The starting design is an 84-residue helical minibinder that rests its second and third helices against the target, a lysozyme inhibitor LprI-like N-terminal domain-containing protein.

Target sequence: MRHLLAILAIFGSITAYAQQHKDPVDIIEERYQRCLAQSSNMYNCATIYYQAIDSALSATIQHLYSHLSAGSVNKLQSDQIAWEEKKEAYFKKIDERVEKLHKSTMQGLDDDMISTDNKAAFLKDRLLELYREYPLG

Starting binder: MKEKLEKLLKVLREQLEDLEKNGMEPFDFAESVFNAAKEYGDDEIAKSFFRSMRKQLSINGYNPENKIKALKSVIEELEALIAA

Computed backbone of the complex, before any changes:
Amino acid sequence: MRHLLAILAIFGSITAYAQQHKDPVDIIEERYQRCLAQSSNMYNCATIYYQAIDSALSATIQHLYSHLSAGSVNKLQSDQIAWEEKKEAYFKKIDERVEKLHKSTMQGLDDDMISTDNKAAFLKDRLLELYREYPLG
Amino acid sequence: MKEKLEKLLKVLREQLEDLEKNGMEPFDFAESVFNAAKEYGDDEIAKSFFRSMRKQLSINGYNPENKIKALKSVIEELEALIAA
């Protein structure tokens, strides 16, 4: 009983310091780094990474909608609409750049890998921004 | 081999200077480094540099300062490789 209380007190202090919304992102980043180190197909690694970040972002937004006050939800909805417009413009710019490079280089997979990585980084930036702006979520 | 790597080093130093003066879109930055490594090195060098840059960028994101740090790190690795 006394050992359990001491362990819980120590564990509680450690968990309070370590509690962050970055745990899912850190896991996704570690998986990506391992994939890049081990795989001959870097494009496949970037695709899996993109899908994981996109899913984490969607889940975070859904979680915030379920847990924020009505006023904060309205603000998030407006911010999300504005961000989605920025995302669409950025992804369109990337797609246009990749199409131009495909015509000049004839190397599709390298351009696709790098474009996918850059799109994922754009989503990751939003995910980390939401963690900062809405620490409850 | 060493001669090609010294040409790659020259190219990367010029890209660093350009990045510091003018900035660069994240996609164009990644393409620039990867393509230089393929042209003046080989596929394995290009993959190694991309992985190394991603290690630096995954810690600090894709802002301008992080791109400079990532490129400097790759240049230092290349300098060490040439010196060996």

On binder helix 2, Phe27 and Phe34 cover a hydrophobic stretch around target Ile114. Binder Glu25, Asp28 and Lys38 form salt bridges with target Lys93, Arg97 and Asp110, respectively. On helix 3, binder Phe50, Arg51 and Arg54 gather around target Leu36.

All structures here are computed, and each outcome is judged from the modelled interface rather than measured. Every swap is in the binder, and each candidate is built from and compared with the current lead, the best design so far.

## Candidate 1: position 54

What does p.Arg54His do? It is predicted to strengthen binding and becomes the current lead. Arginine formed salt bridges with target Glu29 and Asp117 and lay against Tyr32 and Leu36. Histidine hydrogen-bonds to both acids and nestles against target Tyr32 and Tyr49, while binder Arg51 gains a hydrogen bond to target Gln33. A compact polar ring may suit this acidic, aromatic site.

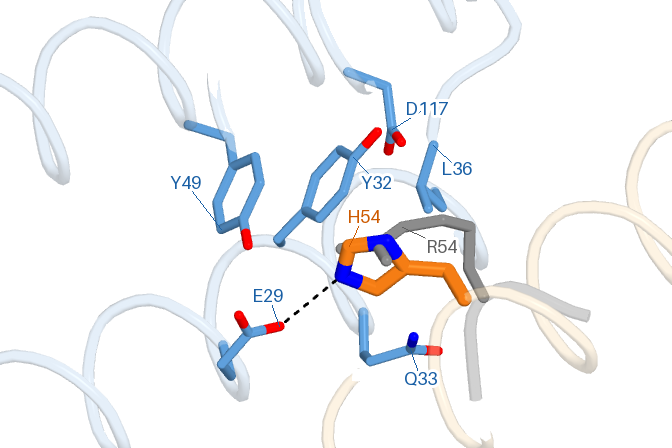
The p.Arg54His swap, old side chain gray and new orange, with target Glu29, Tyr32, Tyr49 and Asp117 in blue. In every panel, a dashed line is a polar contact in that particular model; a bond that most other predictions lack is treated as absent in the text.

## Candidate 2: position 30

How does p.Ala30Arg fare? Predicted affinity is lower, so alanine stays. Alanine only grazed target Ile114 and Asn118, whereas arginine pairs with target Asp117 and hydrogen-bonds to Asn118. However, binder Phe27 loses target Leu101 and Ile114, and binder Glu31 also leaves Leu101. The long side chain may disturb packing worth more than its new bonds.

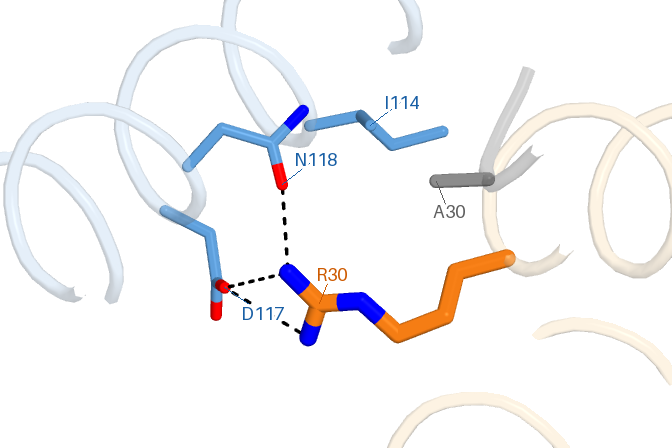
The p.Ala30Arg swap beside target Ile114, Asp117 and Asn118.

## Candidate 3: position 62

What follows from p.Tyr62Ser? The predicted effect is positive, and the swap is kept. This loop tyrosine leaned on target Ala121, while serine makes no lasting contact, so the contacts leave the gain unexplained.

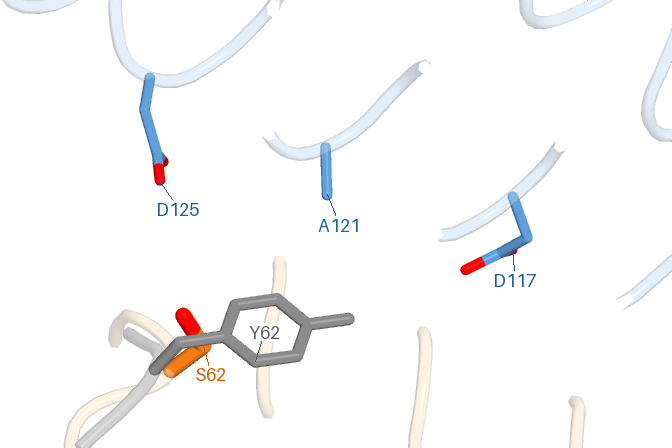
The p.Tyr62Ser swap with target Asp117, Ala121 and Asp125.

## Candidate 4: positions 25, 26 and 34

What about p.Glu25Asn + p.Pro26Val + p.Phe34Val? This candidate is expected to be a much weaker binder and is dropped. It cannot be placed reliably on the target. In the current lead, Glu25 pairs with target Lys93, Pro26 brushes target Tyr90 and Asn118, and Phe34 covers target Met42, Asp110, Met113 and Ile114. Any of the swaps could contribute.

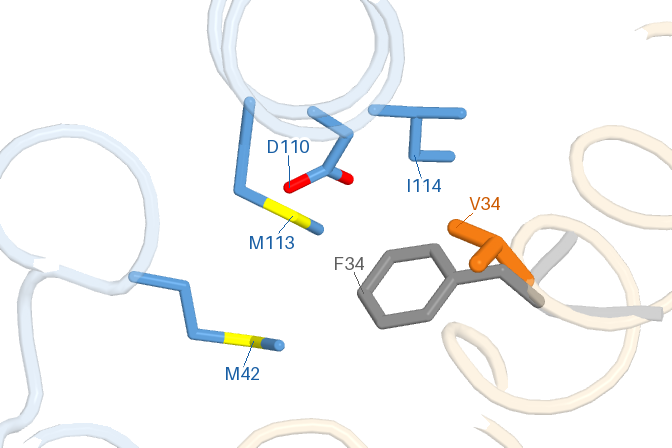
The p.Phe34Val swap, overlaid on the earlier design's pose, with target Met42, Asp110, Met113 and Ile114.

## Candidate 5: position 34

What does p.Phe34Val do alone? Predicted affinity is far lower, and phenylalanine stays. Again no dependable binding arrangement emerges, so this swap could account for the previous result. Valine is probably too short to fill the patch between the target's Met42, Met113 and Ile114.

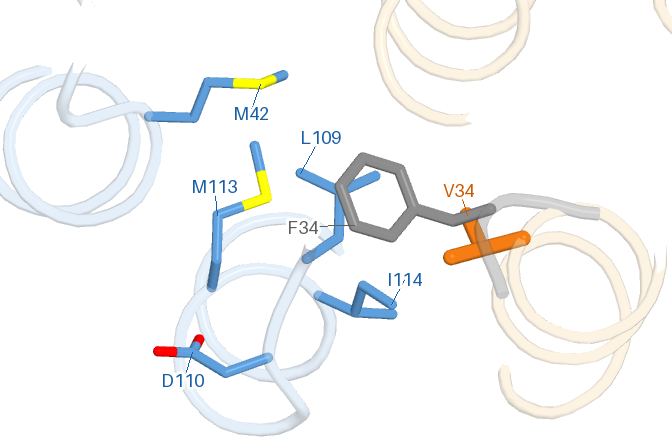
The p.Phe34Val swap amid target Met42, Asp110, Met113 and Ile114.

## Candidate 6: positions 26, 27 and 62

How does p.Pro26Ala + p.Phe27Leu + p.Ser62Arg compare? It is predicted to weaken binding greatly and is set aside, its placement uncertain. Binder Pro26 and Ser62 made little or no contact, but Phe27 lay against target Arg97, Val98, Leu101, Ile114 and Ser115. Losing that ring is a plausible cause, though not an isolated one.

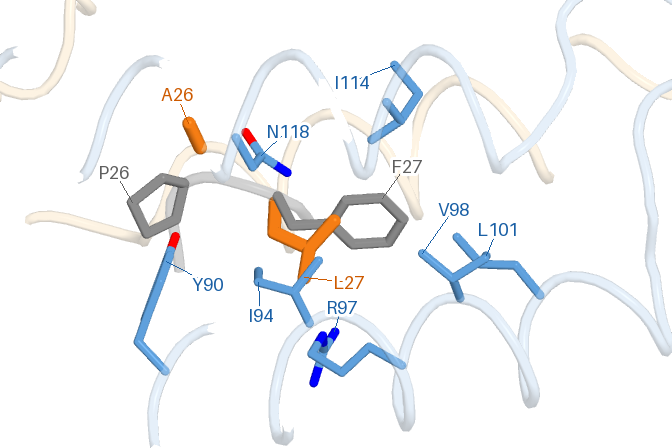
The p.Pro26Ala + p.Phe27Leu swaps near target Tyr90, Arg97, Val98, Leu101 and Ile114.

## Candidate 7: positions 26, 28 and 60

What comes of p.Pro26Gln + p.Asp28Tyr + p.Asn60Gln? The predicted effect is strongly negative, so none is kept. Binder Tyr28 rests against target Arg97 where aspartate made a salt bridge. Binder Gln26 only skims the target, and position 60 stays clear. Binder Glu31 picks up Arg97, but Arg51 loses its hydrogen bond to the target's Gln33 backbone. The lost charge at 28 is one suspect.

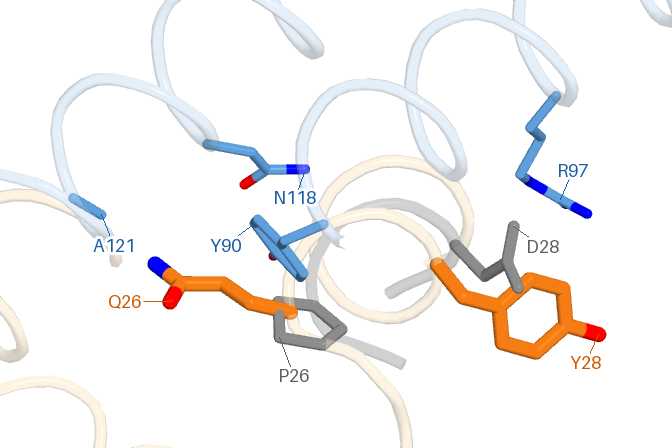
The p.Pro26Gln + p.Asp28Tyr swaps with target Tyr90, Arg97, Asn118 and Ala121.

## Candidate 8: position 51

Where does p.Arg51Ser lead? Predicted affinity is much lower, and arginine remains. It hydrogen-bonded to target Gln33 and stretched along Leu36 and Ala37. The serine variant has no trustworthy placement, perhaps because so short a side chain cannot supply both bonding and packing.

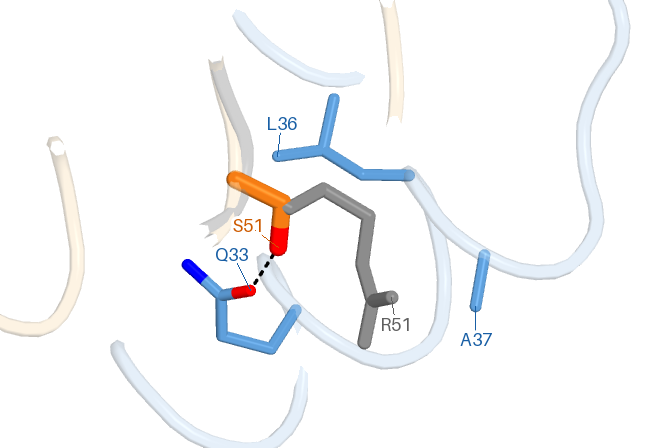
The p.Arg51Ser swap beside target Gln33, Leu36 and Ala37.

## Candidate 9: positions 28, 34 and 38

What happens with p.Asp28Arg + p.Phe34Leu + p.Lys38Leu? A far weaker binder is expected, and the current lead stands. How it would dock is unclear. The swaps remove the partners of target Arg97 and Asp110 and replace the ring lying on target Met113, and their effects cannot be separated here.

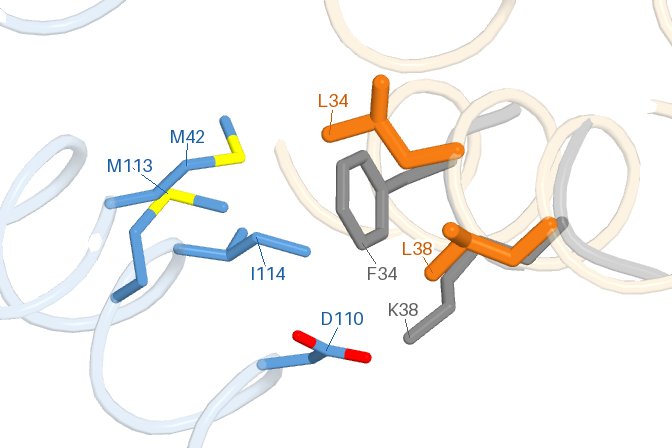
The p.Phe34Leu + p.Lys38Leu swaps, overlaid on the earlier design's pose, with target Met42, Asp110, Met113 and Ile114.

## Candidate 10: position 31

How does p.Glu31Ile turn out? It is predicted to weaken binding and is not adopted. Glutamate touched target Leu101 and Ile114 but sat near the like-charged Asp111. Isoleucine packs against these residues without that repulsion, and binder Phe27 gains target Ile94. These seemingly favorable contacts do not explain the loss.

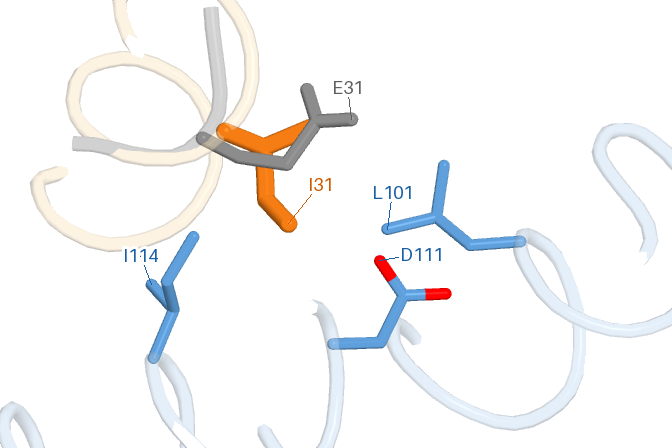
The p.Glu31Ile swap with target Leu101, Asp111 and Ile114.

## Candidate 11: positions 26, 51 and 52

And p.Pro26Ala + p.Arg51Ile + p.Ser52Ala? The predicted effect is negative, and the set is dropped. Binder Ile51 keeps target Leu36 but gives up Ala37 and the hydrogen bonds to Gln33, which may outweigh a new bond from binder Lys47 to the Leu36 backbone. Binder positions 26 and 52 make little or no contact either way.

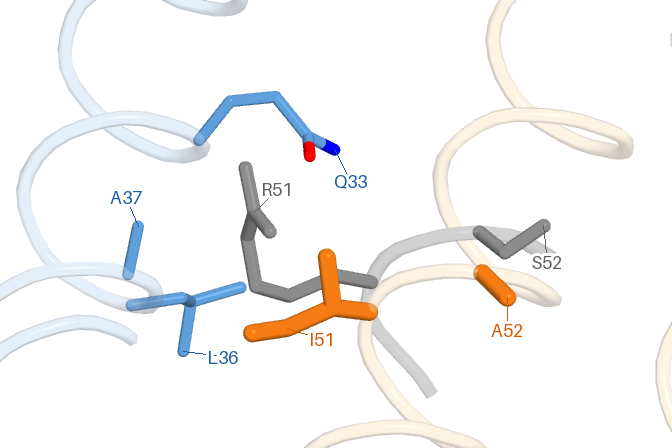
The p.Arg51Ile + p.Ser52Ala swaps near target Gln33, Leu36 and Ala37.

## Candidate 12: position 28

What does p.Asp28Arg do by itself? It is predicted to weaken binding sharply, so aspartate stays. The salt bridge to target Arg97 gives way to neighboring positive charges, which likely repel. Although binder Glu31 now pairs with Arg97, binder Phe27 loses target Val98, and binder Arg51 loses its bond to the target's Gln33 backbone.

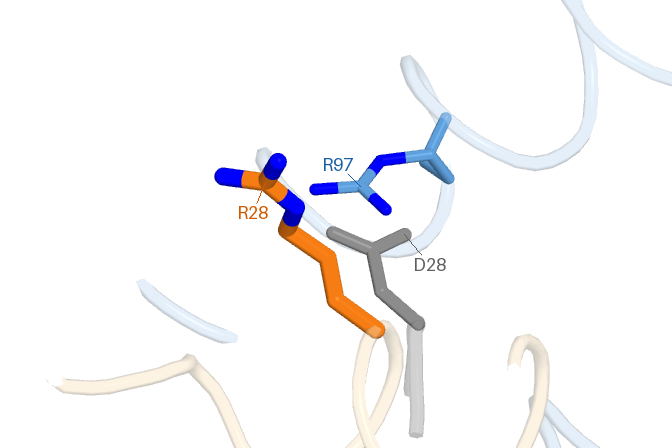
The p.Asp28Arg swap beside target Arg97.

## Candidate 13: positions 30, 31 and 62

What results from p.Ala30His + p.Glu31Ile + p.Ser62Arg? Predicted affinity is higher, making this the current lead. Binder His30 hydrogen-bonds to target Asn118, and Ile31 packs as in candidate 10, with binder Phe27 again gaining target Ile94. Unlike serine, binder Arg62 reaches target Ala121 and forms a salt bridge with Asp125. Since Ile31 alone was unfavorable, the gain presumably involves His30, Arg62 or the combination.

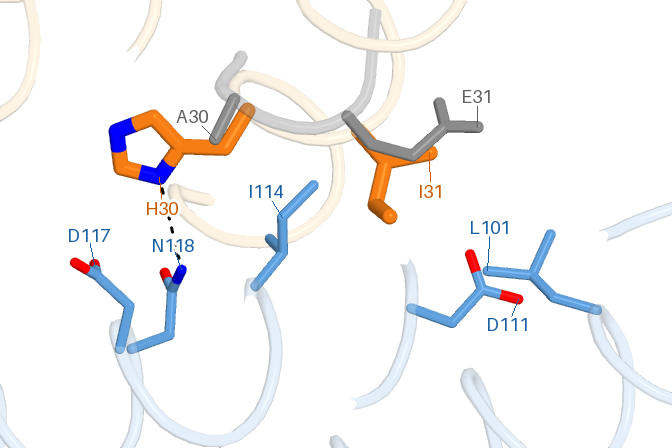
The p.Ala30His + p.Glu31Ile swaps with target Leu101, Asp111, Ile114, Asp117 and Asn118.

## Candidate 14: position 74

What is the effect of p.Val74Ser? The candidate is expected to be a much weaker binder, and valine stays. Neither residue at this helix 4 position engages the target, and binder His30 even gains contact with target Ile114. The interface offers no explanation, but serine might loosen the binder's own hydrophobic packing.

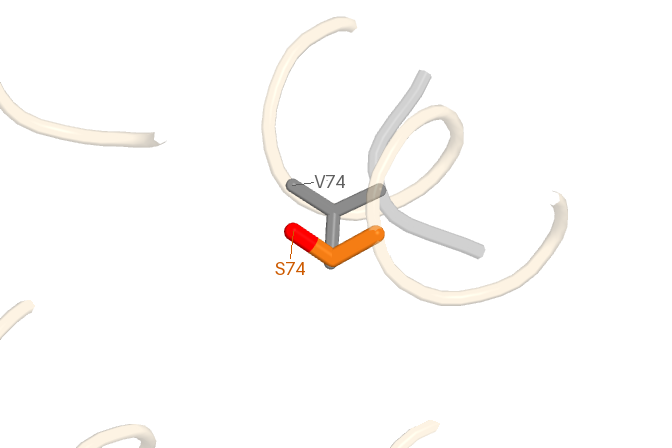
The p.Val74Ser swap, with no target residue near enough to draw.

## Candidate 15: positions 27, 51 and 65

How does p.Phe27Leu + p.Arg51Ile + p.Glu65Asp perform? Predicted affinity is far lower, so nothing carries forward. Binder Leu27 misses target Val98 and Leu101 and loses the backbone hydrogen bond to Asn118, while binder Ile51 retains only target Leu36. Binder Phe34 and Arg62 also lose target Met42 and Ala121, respectively. Position 65 makes no steady contact, so the swaps at 27 and 51 are the likelier causes.

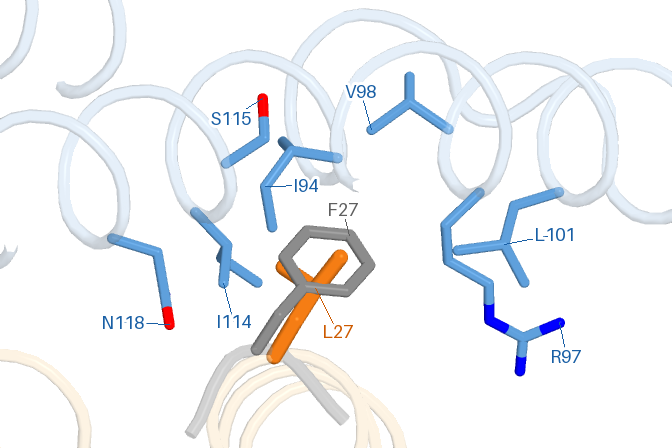
The p.Phe27Leu swap among target Ile94, Arg97, Val98, Leu101, Ile114 and Asn118.

## Candidate 16: positions 59, 64 and 81

What does p.Ile59Glu + p.Pro64Leu + p.Leu81Ile bring? It is predicted to strengthen binding and becomes the current lead. None of these positions holds a target contact before or after, so the cause is unclear, though it may lie within the binder's fold.

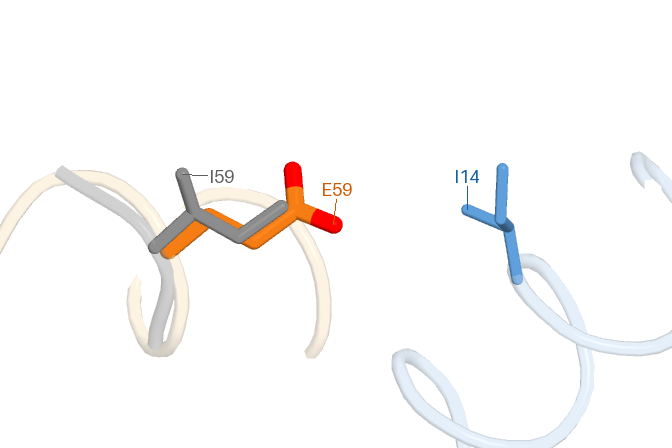
The p.Ile59Glu swap with target Ile14.

## The resulting design

The best design overall is candidate 16, with predicted affinity far above the start and a confidently modelled interface. It carries p.Ala30His + p.Glu31Ile + p.Arg54His + p.Ile59Glu + p.Tyr62Arg + p.Pro64Leu + p.Leu81Ile.

Final binder: MKEKLEKLLKVLREQLEDLEKNGMEPFDFHISVFNAAKEYGDDEIAKSFFRSMHKQLSENGRNLENKIKALKSVIEELEAIIAA

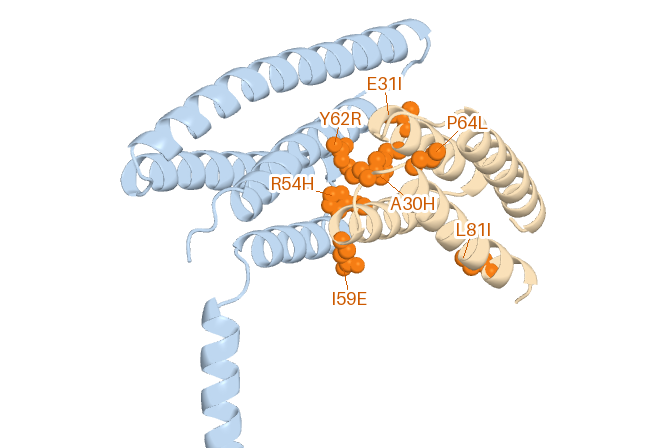
The final complex, target pale blue and binder pale orange, with side chains that differ from the start as orange spheres.

## What this target wants

The predictions favor an aromatic center: binder Phe27 against target Val98, Leu101 and Ile114, and binder Phe34 against target Met42 and Met113. Binder Phe50 packs alongside but was never varied.

Around that center, they favor an acid at binder 28 facing target Arg97, arginine at 51 reaching target Gln33, and histidine at 54 between target Glu29 and Asp117. Binder Glu25 and Lys38 keep their salt bridges, though neither was changed alone, and binder His30, Ile31 and Arg62 are supported only as a set.

The predictions argue against smaller side chains at binder 34 and 51, and probably 27, against arginine at 28 or 30, and against serine at 74, even though that position lies away from the interface.